# Substitutions in a helical minibinder against bacterial aspartate ammonia-lyase

Target sequence: MSKSSTVIGASGEYHVLSQLLRRGWIAALAPDGAPNMDILVTDAASRKLCAIQVKTRRDIGTDKGWHMQQKHESLTAHDLFYVFVDLGKYPSDEAVCYVIPSRIVADAIRLGHKAWLGTPGRNGQPRRDTKFRRMKPDFSTNIEPITDAGKTVIERYSSGWLDEYQENWDILGLPKVDV

Starting binder sequence: MTLREAGRVLERLVSQASPEDAERARRVYSHALELMREIGADPEESGAYAQAALPLIREIFRRRRR

The predicted pose of the binder on its target:
């Protein structure tokens, strides 16, 4: 598990770096130990800086989300973004990136977890809290619109909510490269 | 790397750069520190955030050719 995750994580970081460079931006990997970021990127004239945290998964198994932690519920900055990478099942599959502002990610995983905790488990049993989080393409799974969080999640973060972020590098707000 | 050490590296890099490149490097460096403040990071992490900007600054200089 951990060895596979480390290699997969590196693959995602290099993929994102390649995508940024192809768009004419200047980008570099943050050094080991850099907190809360994997890549720094700036436009050709260095007028704006973005920090990117990369989360990578393979499309295997039944879950379709990226692993997160409780700390990400409050990790936000105007110029901090996530890129969630889905590598598909096979090495020949086309990788898909979702570019999302940190404030949206924090809101989605916080409300998603709160809604999940607020939904009774099987046979009405209370759900047990944990520090693990998951960024999901559809947060409505195993959620009922009972609490305010549950209603909000179903409205905002249900199936298809990632479509507006898919391959949408304009979300970074970096000035375009001259043609 | 400490904040003081990162600052020394920045000053060496910009001392060798054109005024335009030096200004670009300082903007990027300052923005990285602003990011730390927005995140609410511990002040003791400031060196790590400053250090994170240095590879990008070197890349900016490497791509600037005349």
């Amino acid at each position: 598990m951990s060895k596979s995750s480390t290699v997969i994580g590196a693959s995602g970081e290099y993929h994102v770096l390649s995508q940024l460079l192809r768009r004419g931006w200047i980008a570099a990997l943050a050094p080991d130990g850099a907190p809360n970021m994997d890549i720094l990127v700036t436009d050709a004239a260095s007028r704006k800086l973005c920090a990117i945290q990369v989360k990578t998964r393979r499309d295997i198994g039944t879950d379709k989300g990226w692993h997160m932690q409780q700390k990400h519920e409050s990790l936000t900055a105007h110029d901090l973004f996530y890129v969630f990478v889905d590598l598909g099942k096979y090495p020949s599959d086309e990788a898909v990136c979702y570019v999302i502002p940190s404030r949206i990610v924090a809101d989605a995983i916080r409300l998603g977890h709160k809604a999940w905790l607020g939904t009774p488990g099987r046979n009405g049993q209370p759900r047990r809290d944990t520090k693990f989080r998951r960024m999901k393409p559809d947060f409505s799974t195993n959620i009922e619109p009972i609490t305010d969080a549950g209603k909000t999640v179903i409205e905002r973060y249900s199936s298809g909510w990632l479509d507006e972020y898919q391959e949408n590098w304009d979300i970074l707000g970096l000035p375009k490269v001259d043609v | 790397m400490t904040l003081r050490e990162a600052g020394r590296v920045l000053e060496r890099l910009v001392s060798q750069a054109s005024p335009e490149d030096a200004e670009r490097a300082r903007r990027v460096y300052s923005h990285a520190l602003e990011l730390m403040r927005e995140i609410g990071a511990d002040p003791e992490e400031s060196g790590a955030y400053a250090q994170a900007a240095l590879p990008l600054i070197r890349e900016i200089f490497r791509r600037r050719r005349r």

The site on aspartate ammonia-lyase comprises largely nonpolar strands, including target I26, L40, L49 and A51, bordered by loops at target residues 30–37, 44–48 and 75–79. The 66-residue binder meets it with helices 2 and 3. All structures and effects described here come from computational prediction, and real binding may differ.

Each variant is built on and compared with the current lead, initially the starting design. Residues belong to the binder unless marked as the target's.

## R24T, R27M and A52W

The variant carrying R24T, R27M and A52W is expected to be a much weaker binder and is dropped. Both helix 2 arginines give up hydrogen bonds to target loop A44–S46. W52 packs more fully than alanine against target A30, P31, M37 and L40, but neighbouring A48 and Y49 lose contacts, suggesting crowding.

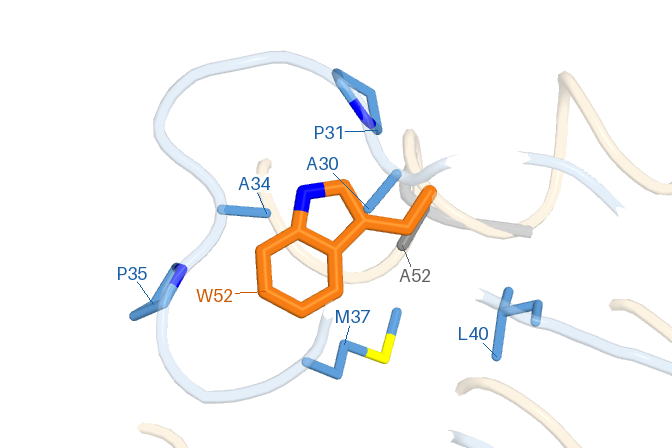
A52W near target A30, P31, M37 and L40, with the old side chain gray, the new one orange and target residues blue. Throughout, dashed lines are the polar contacts of just the one model drawn; the discussion ignores those that don't recur across predictions.

## Q51R, A53L and R63E

Combining Q51R, A53L and R63E is expected to give a weaker binder, so the current lead stands. R51 gains a hydrogen bond to the backbone of target D32, and L53 rests against target L40. Glutamate cannot donate the bond that R63 makes to the backbone of target W25, though that loss is not necessarily the cause.

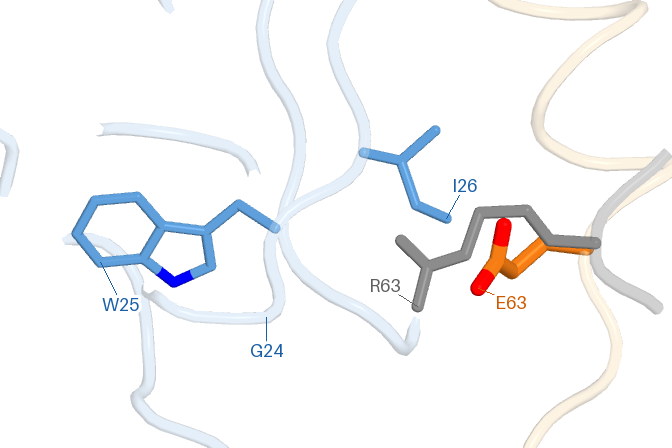
R63E beside target G24, W25 and I26.

## H31W, A52W and I60W

With H31W, A52W and I60W, a much weaker binder is expected, and none is kept. W31 spreads over target S46–L49 but loses histidine's hydrogen bond to target D79, W52 lies along target P31 and G33–P35, and W60 leaves target T42. R24, R27 and E38 lose backbone hydrogen bonds, as if the bulky rings displace helix 2.

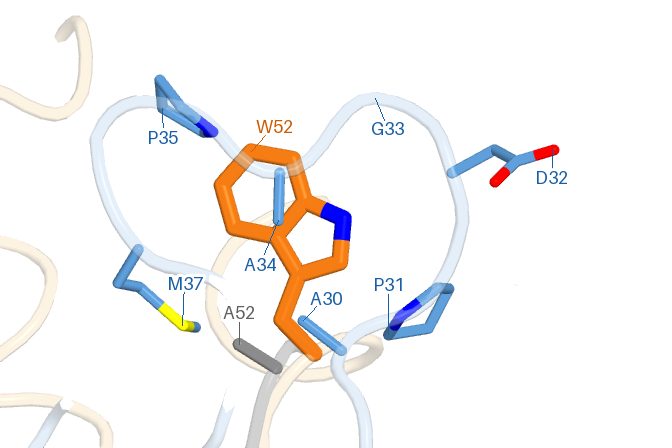
A52W beside the target loop containing P31, G33, A34 and P35.

## A52V, P55E and L56P

The A52V, P55E and L56P variant is expected to be a weaker binder and is set aside. Valine adds packing, but E55 loses proline's contact with target P31. L56 spans target I26–A28 and L40–T42, whereas P56 retains only target L40 and may also distort helix 3.

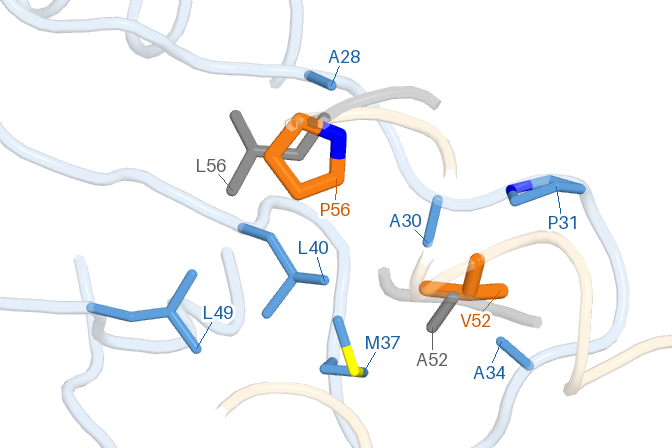
L56P and A52V near target A28, A30, P31 and L40.

## V9E, S30G and H31R

V9E, S30G and H31R leave expected binding about unchanged and are not adopted. Positions 9 and 30 make no consistent target contact before or after. R31 stays against target L49 and exchanges the hydrogen bond to target D79 for one to the backbone of target R47, apparently an even trade.

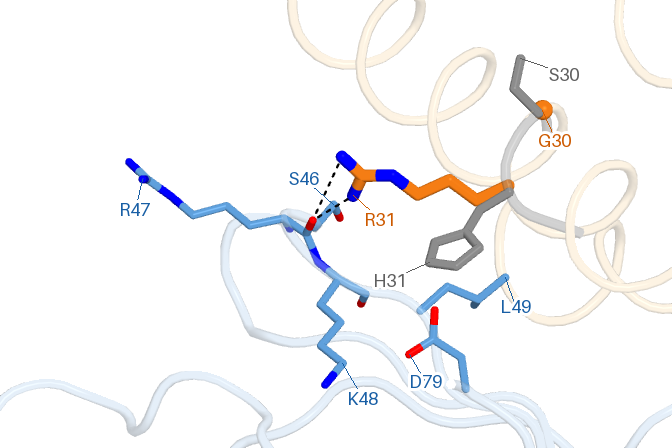
H31R and S30G with target R47, L49 and D79.

## R24H, L35A and A52G

A much weaker binder is expected from R24H, L35A and A52G, which are discarded. H24 keeps the hydrogen bond to target S46 but not to the backbone of target A44, and R63 loses its bond to target W25. Positions 35 and 52 only graze the target either way. These modest changes do not fully explain the decline; glycine may also destabilize helix 3.

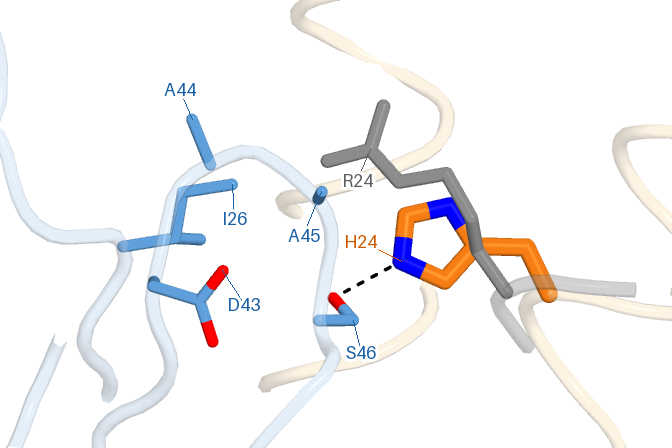
R24H beside target A44, A45 and S46.

## A52Y, E59I and I60R

Together, A52Y, E59I and I60R are expected to make a much weaker binder, leaving the current lead in place. Y52 presses against target P31 and A34, I59 and R60 maintain contact with target I26, and R60 bonds to the backbone of target A44 while R24 ceases to. A48 and Y49 again lose contacts, consistent with limited room at position 52.

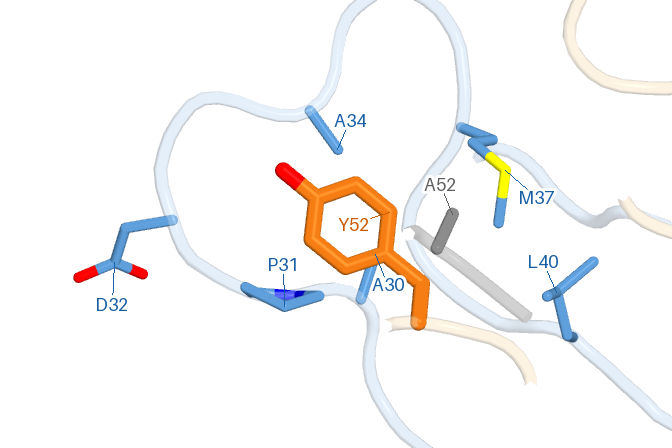
A52Y near target P31, A34, M37 and L40.

## R27Y, A48L and E59M

The variant with R27Y, A48L and E59M is expected to be a weaker binder and is not retained. Y27 shifts backbone hydrogen bonding from target A45 and S46 to target R47, L48 loses target P35, and M59 stays on target I26. E38 and Y49 also lose hydrogen bonds, suggesting a looser hold on the bordering loops.

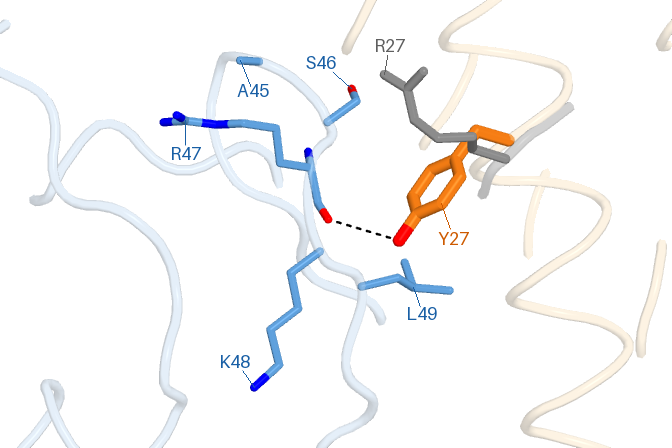
R27Y alongside target S46, R47 and K48.

## H31L, A48K and P55R

The variant carrying H31L, A48K and P55R is expected to be a stronger binder and becomes the current lead. L31 gives up the bond to target D79 but lies against target K48 and L49, while binder K48 reaches target G33 and A34. R55 preserves contact with target P31 and donates hydrogen bonds to the backbone of target L29 and A30, which proline cannot do. Removing proline may also regularize helix 3, although no substitution is tested alone.

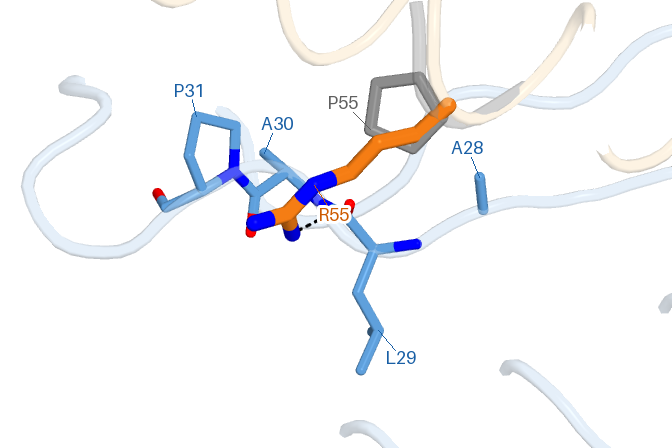
P55R beside target L29, A30 and P31.

## A32L, L35M and Y49W

Adding A32L, L35M and Y49W is expected to give a stronger binder, and all three join the current lead. Where alanine only brushes target L49, L32 packs against target L40 and L49. M35 keeps leucine's contacts with target A51 and D79. W49 retains the backbone bond to target P35 and extends to target A51, while E45 gains a hydrogen bond to target N36. Fuller coverage of the nonpolar strands is a plausible explanation.

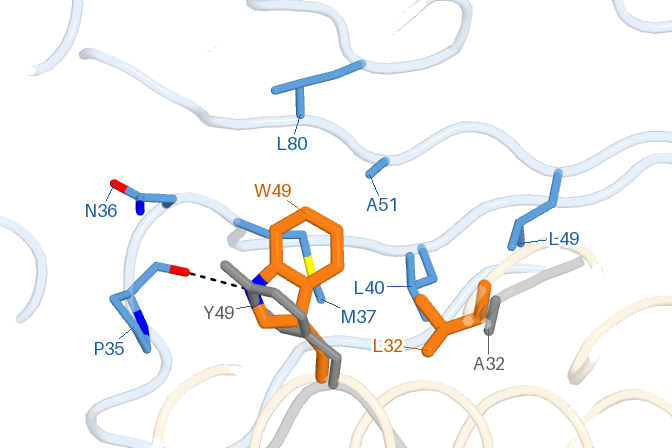
Y49W and A32L with target P35, M37, L40, L49 and A51.

## L31H, L32A and R55P

With the reversions L31H, L32A and R55P, a weaker binder is expected, so they are rejected. H31 adds a bond to the backbone of target L49, but A32 withdraws from the strands and P55 forfeits the bonds to target L29 and A30. This supports the value of the replaced residues as a group.

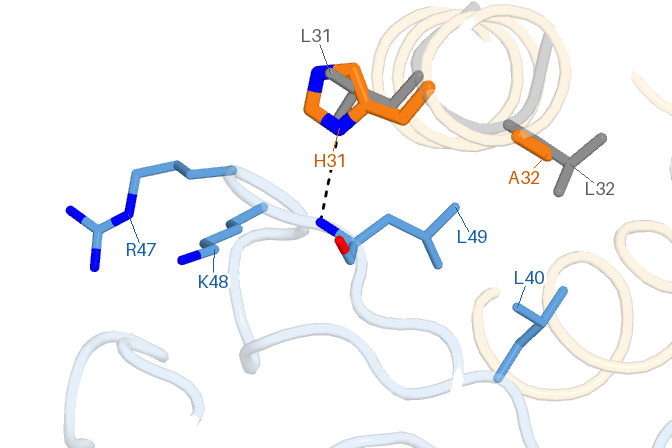
L31H and L32A near target L40, K48 and L49.

## E45V, R62K and R63Y

The E45V, R62K and R63Y variant is expected to be a comparable binder and does not replace the current lead. V45 stays on target P35 without bonding to target N36, Y63 leaves target W25 and I26, and position 62 remains outside the interface. The lost hydrogen bonds therefore appear dispensable.

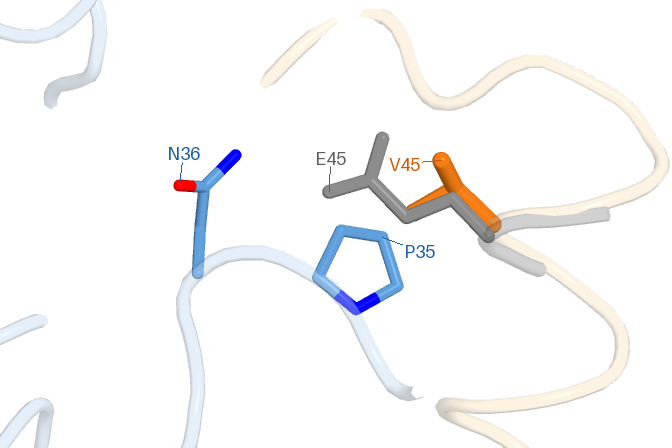
E45V beside target P35 and N36.

## R24V, L32F and M35N

R24V, L32F and M35N are expected to produce a much weaker binder and are dropped. V24 largely loses target A45 and S46, and F32, despite its size, only skims target L40 and L49. N35 bonds to the backbone of target D79 but gives up methionine's packing, possibly a poor exchange beside nonpolar target A51.

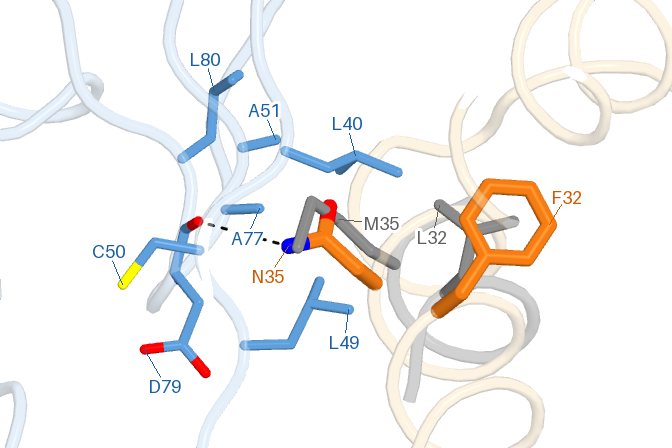
M35N and L32F with target L40, L49, A51 and D79.

## L31V, E38K and I39K

Introducing L31V, E38K and I39K is expected to yield a much weaker binder; the current lead stays. V31 retains target L49 but not target K48. K38 loses glutamate's packing on target A77 and its bond to the backbone of target H78, while K39 scarcely reaches target L75. Release of this loop probably contributes.

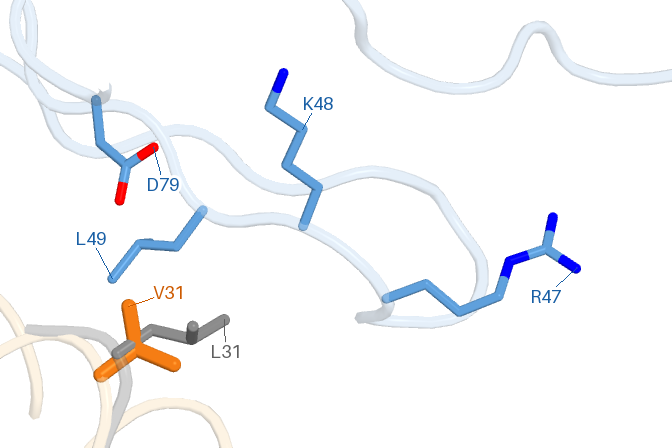
L31V near target K48, L49 and D79.

## E45A, L56M and E59N

For E45A, L56M and E59N, the expectation is a much weaker binder, and none is carried forward. M56 exchanges target A27 and A28 for target V41 and L49. A45 loses the bond to target N36, a loss tolerated with valine, and N59 gives up only marginal contacts. L56M is thus the likeliest cause, though it is not isolated.

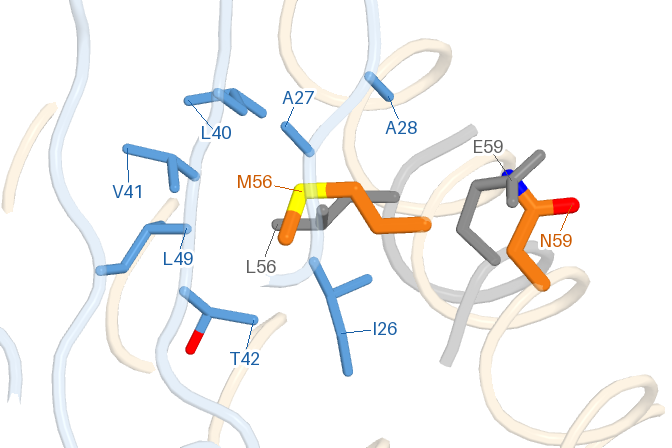
L56M and E59N near target I26, A27, A28, L40 and T42.

## L32A, K48Y and I60V

Little change in binding is expected from L32A, K48Y and I60V, so the current lead is retained. Y48 covers the same loop residues as lysine without bonding to the backbone of target D32, A32 loses strand packing, and V60 leaves target T42. New contacts of M35 with target C50 and L80, and of W49 with target L40, may compensate.

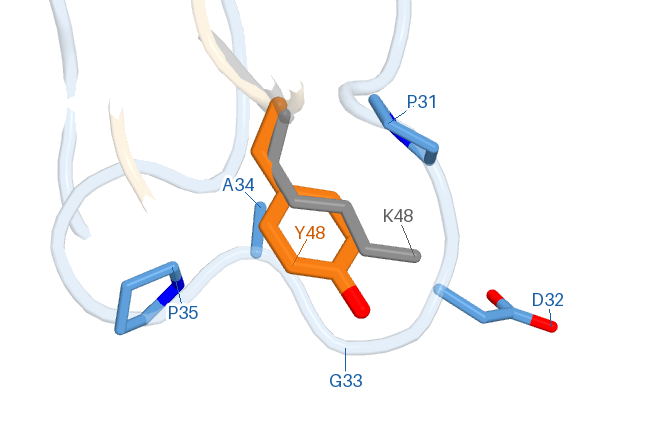
K48Y against target P31, G33, A34 and P35.

## Final design and site preferences

The best design overall carries H31L, A32L, L35M, A48K, Y49W and P55R. It is expected to be a stronger binder than the starting design, and its interface is predicted with confidence.

Final binder sequence: MTLREAGRVLERLVSQASPEDAERARRVYSLLLEMMREIGADPEESGKWAQAALRLIREIFRRRRR

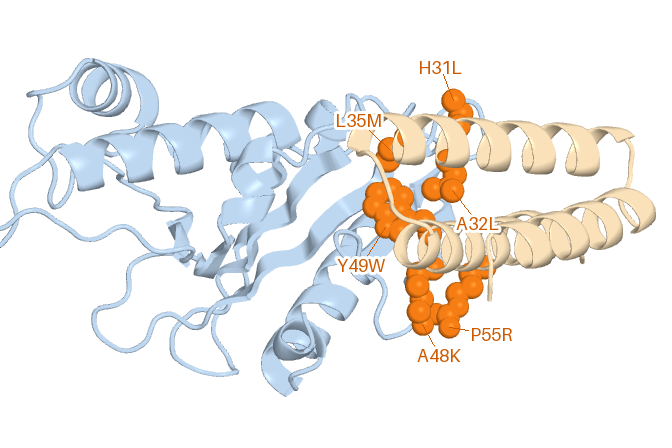
The final complex, with the target pale blue, the binder pale orange and side chains that differ from the start as orange spheres.

Because substitutions come in groups, individual preferences are inferences. The predictions favor a closely fitted nonpolar centre: leucine at 56 across target I26–A28, L40 and T42, with L31, L32, M35 and W49 covering target M37, L40, L49 and A51. Around it, they favor side chains that hydrogen-bond to exposed target backbone: R55 to target L29 and A30, R27 to target A45 and S46, and E38 to target H78. They also favor keeping the long R24 against target A45 and S46, and nonpolar I39 against target L75. Positions 45, 48 and 63 appear more permissive.

The predictions disfavor variants that replace alanine at 52, whether with larger residues or glycine, or that put proline at 55 or 56. The same holds for variants with methionine at 56, phenylalanine at 32, a small or polar residue at 35, or lysines at 38 and 39.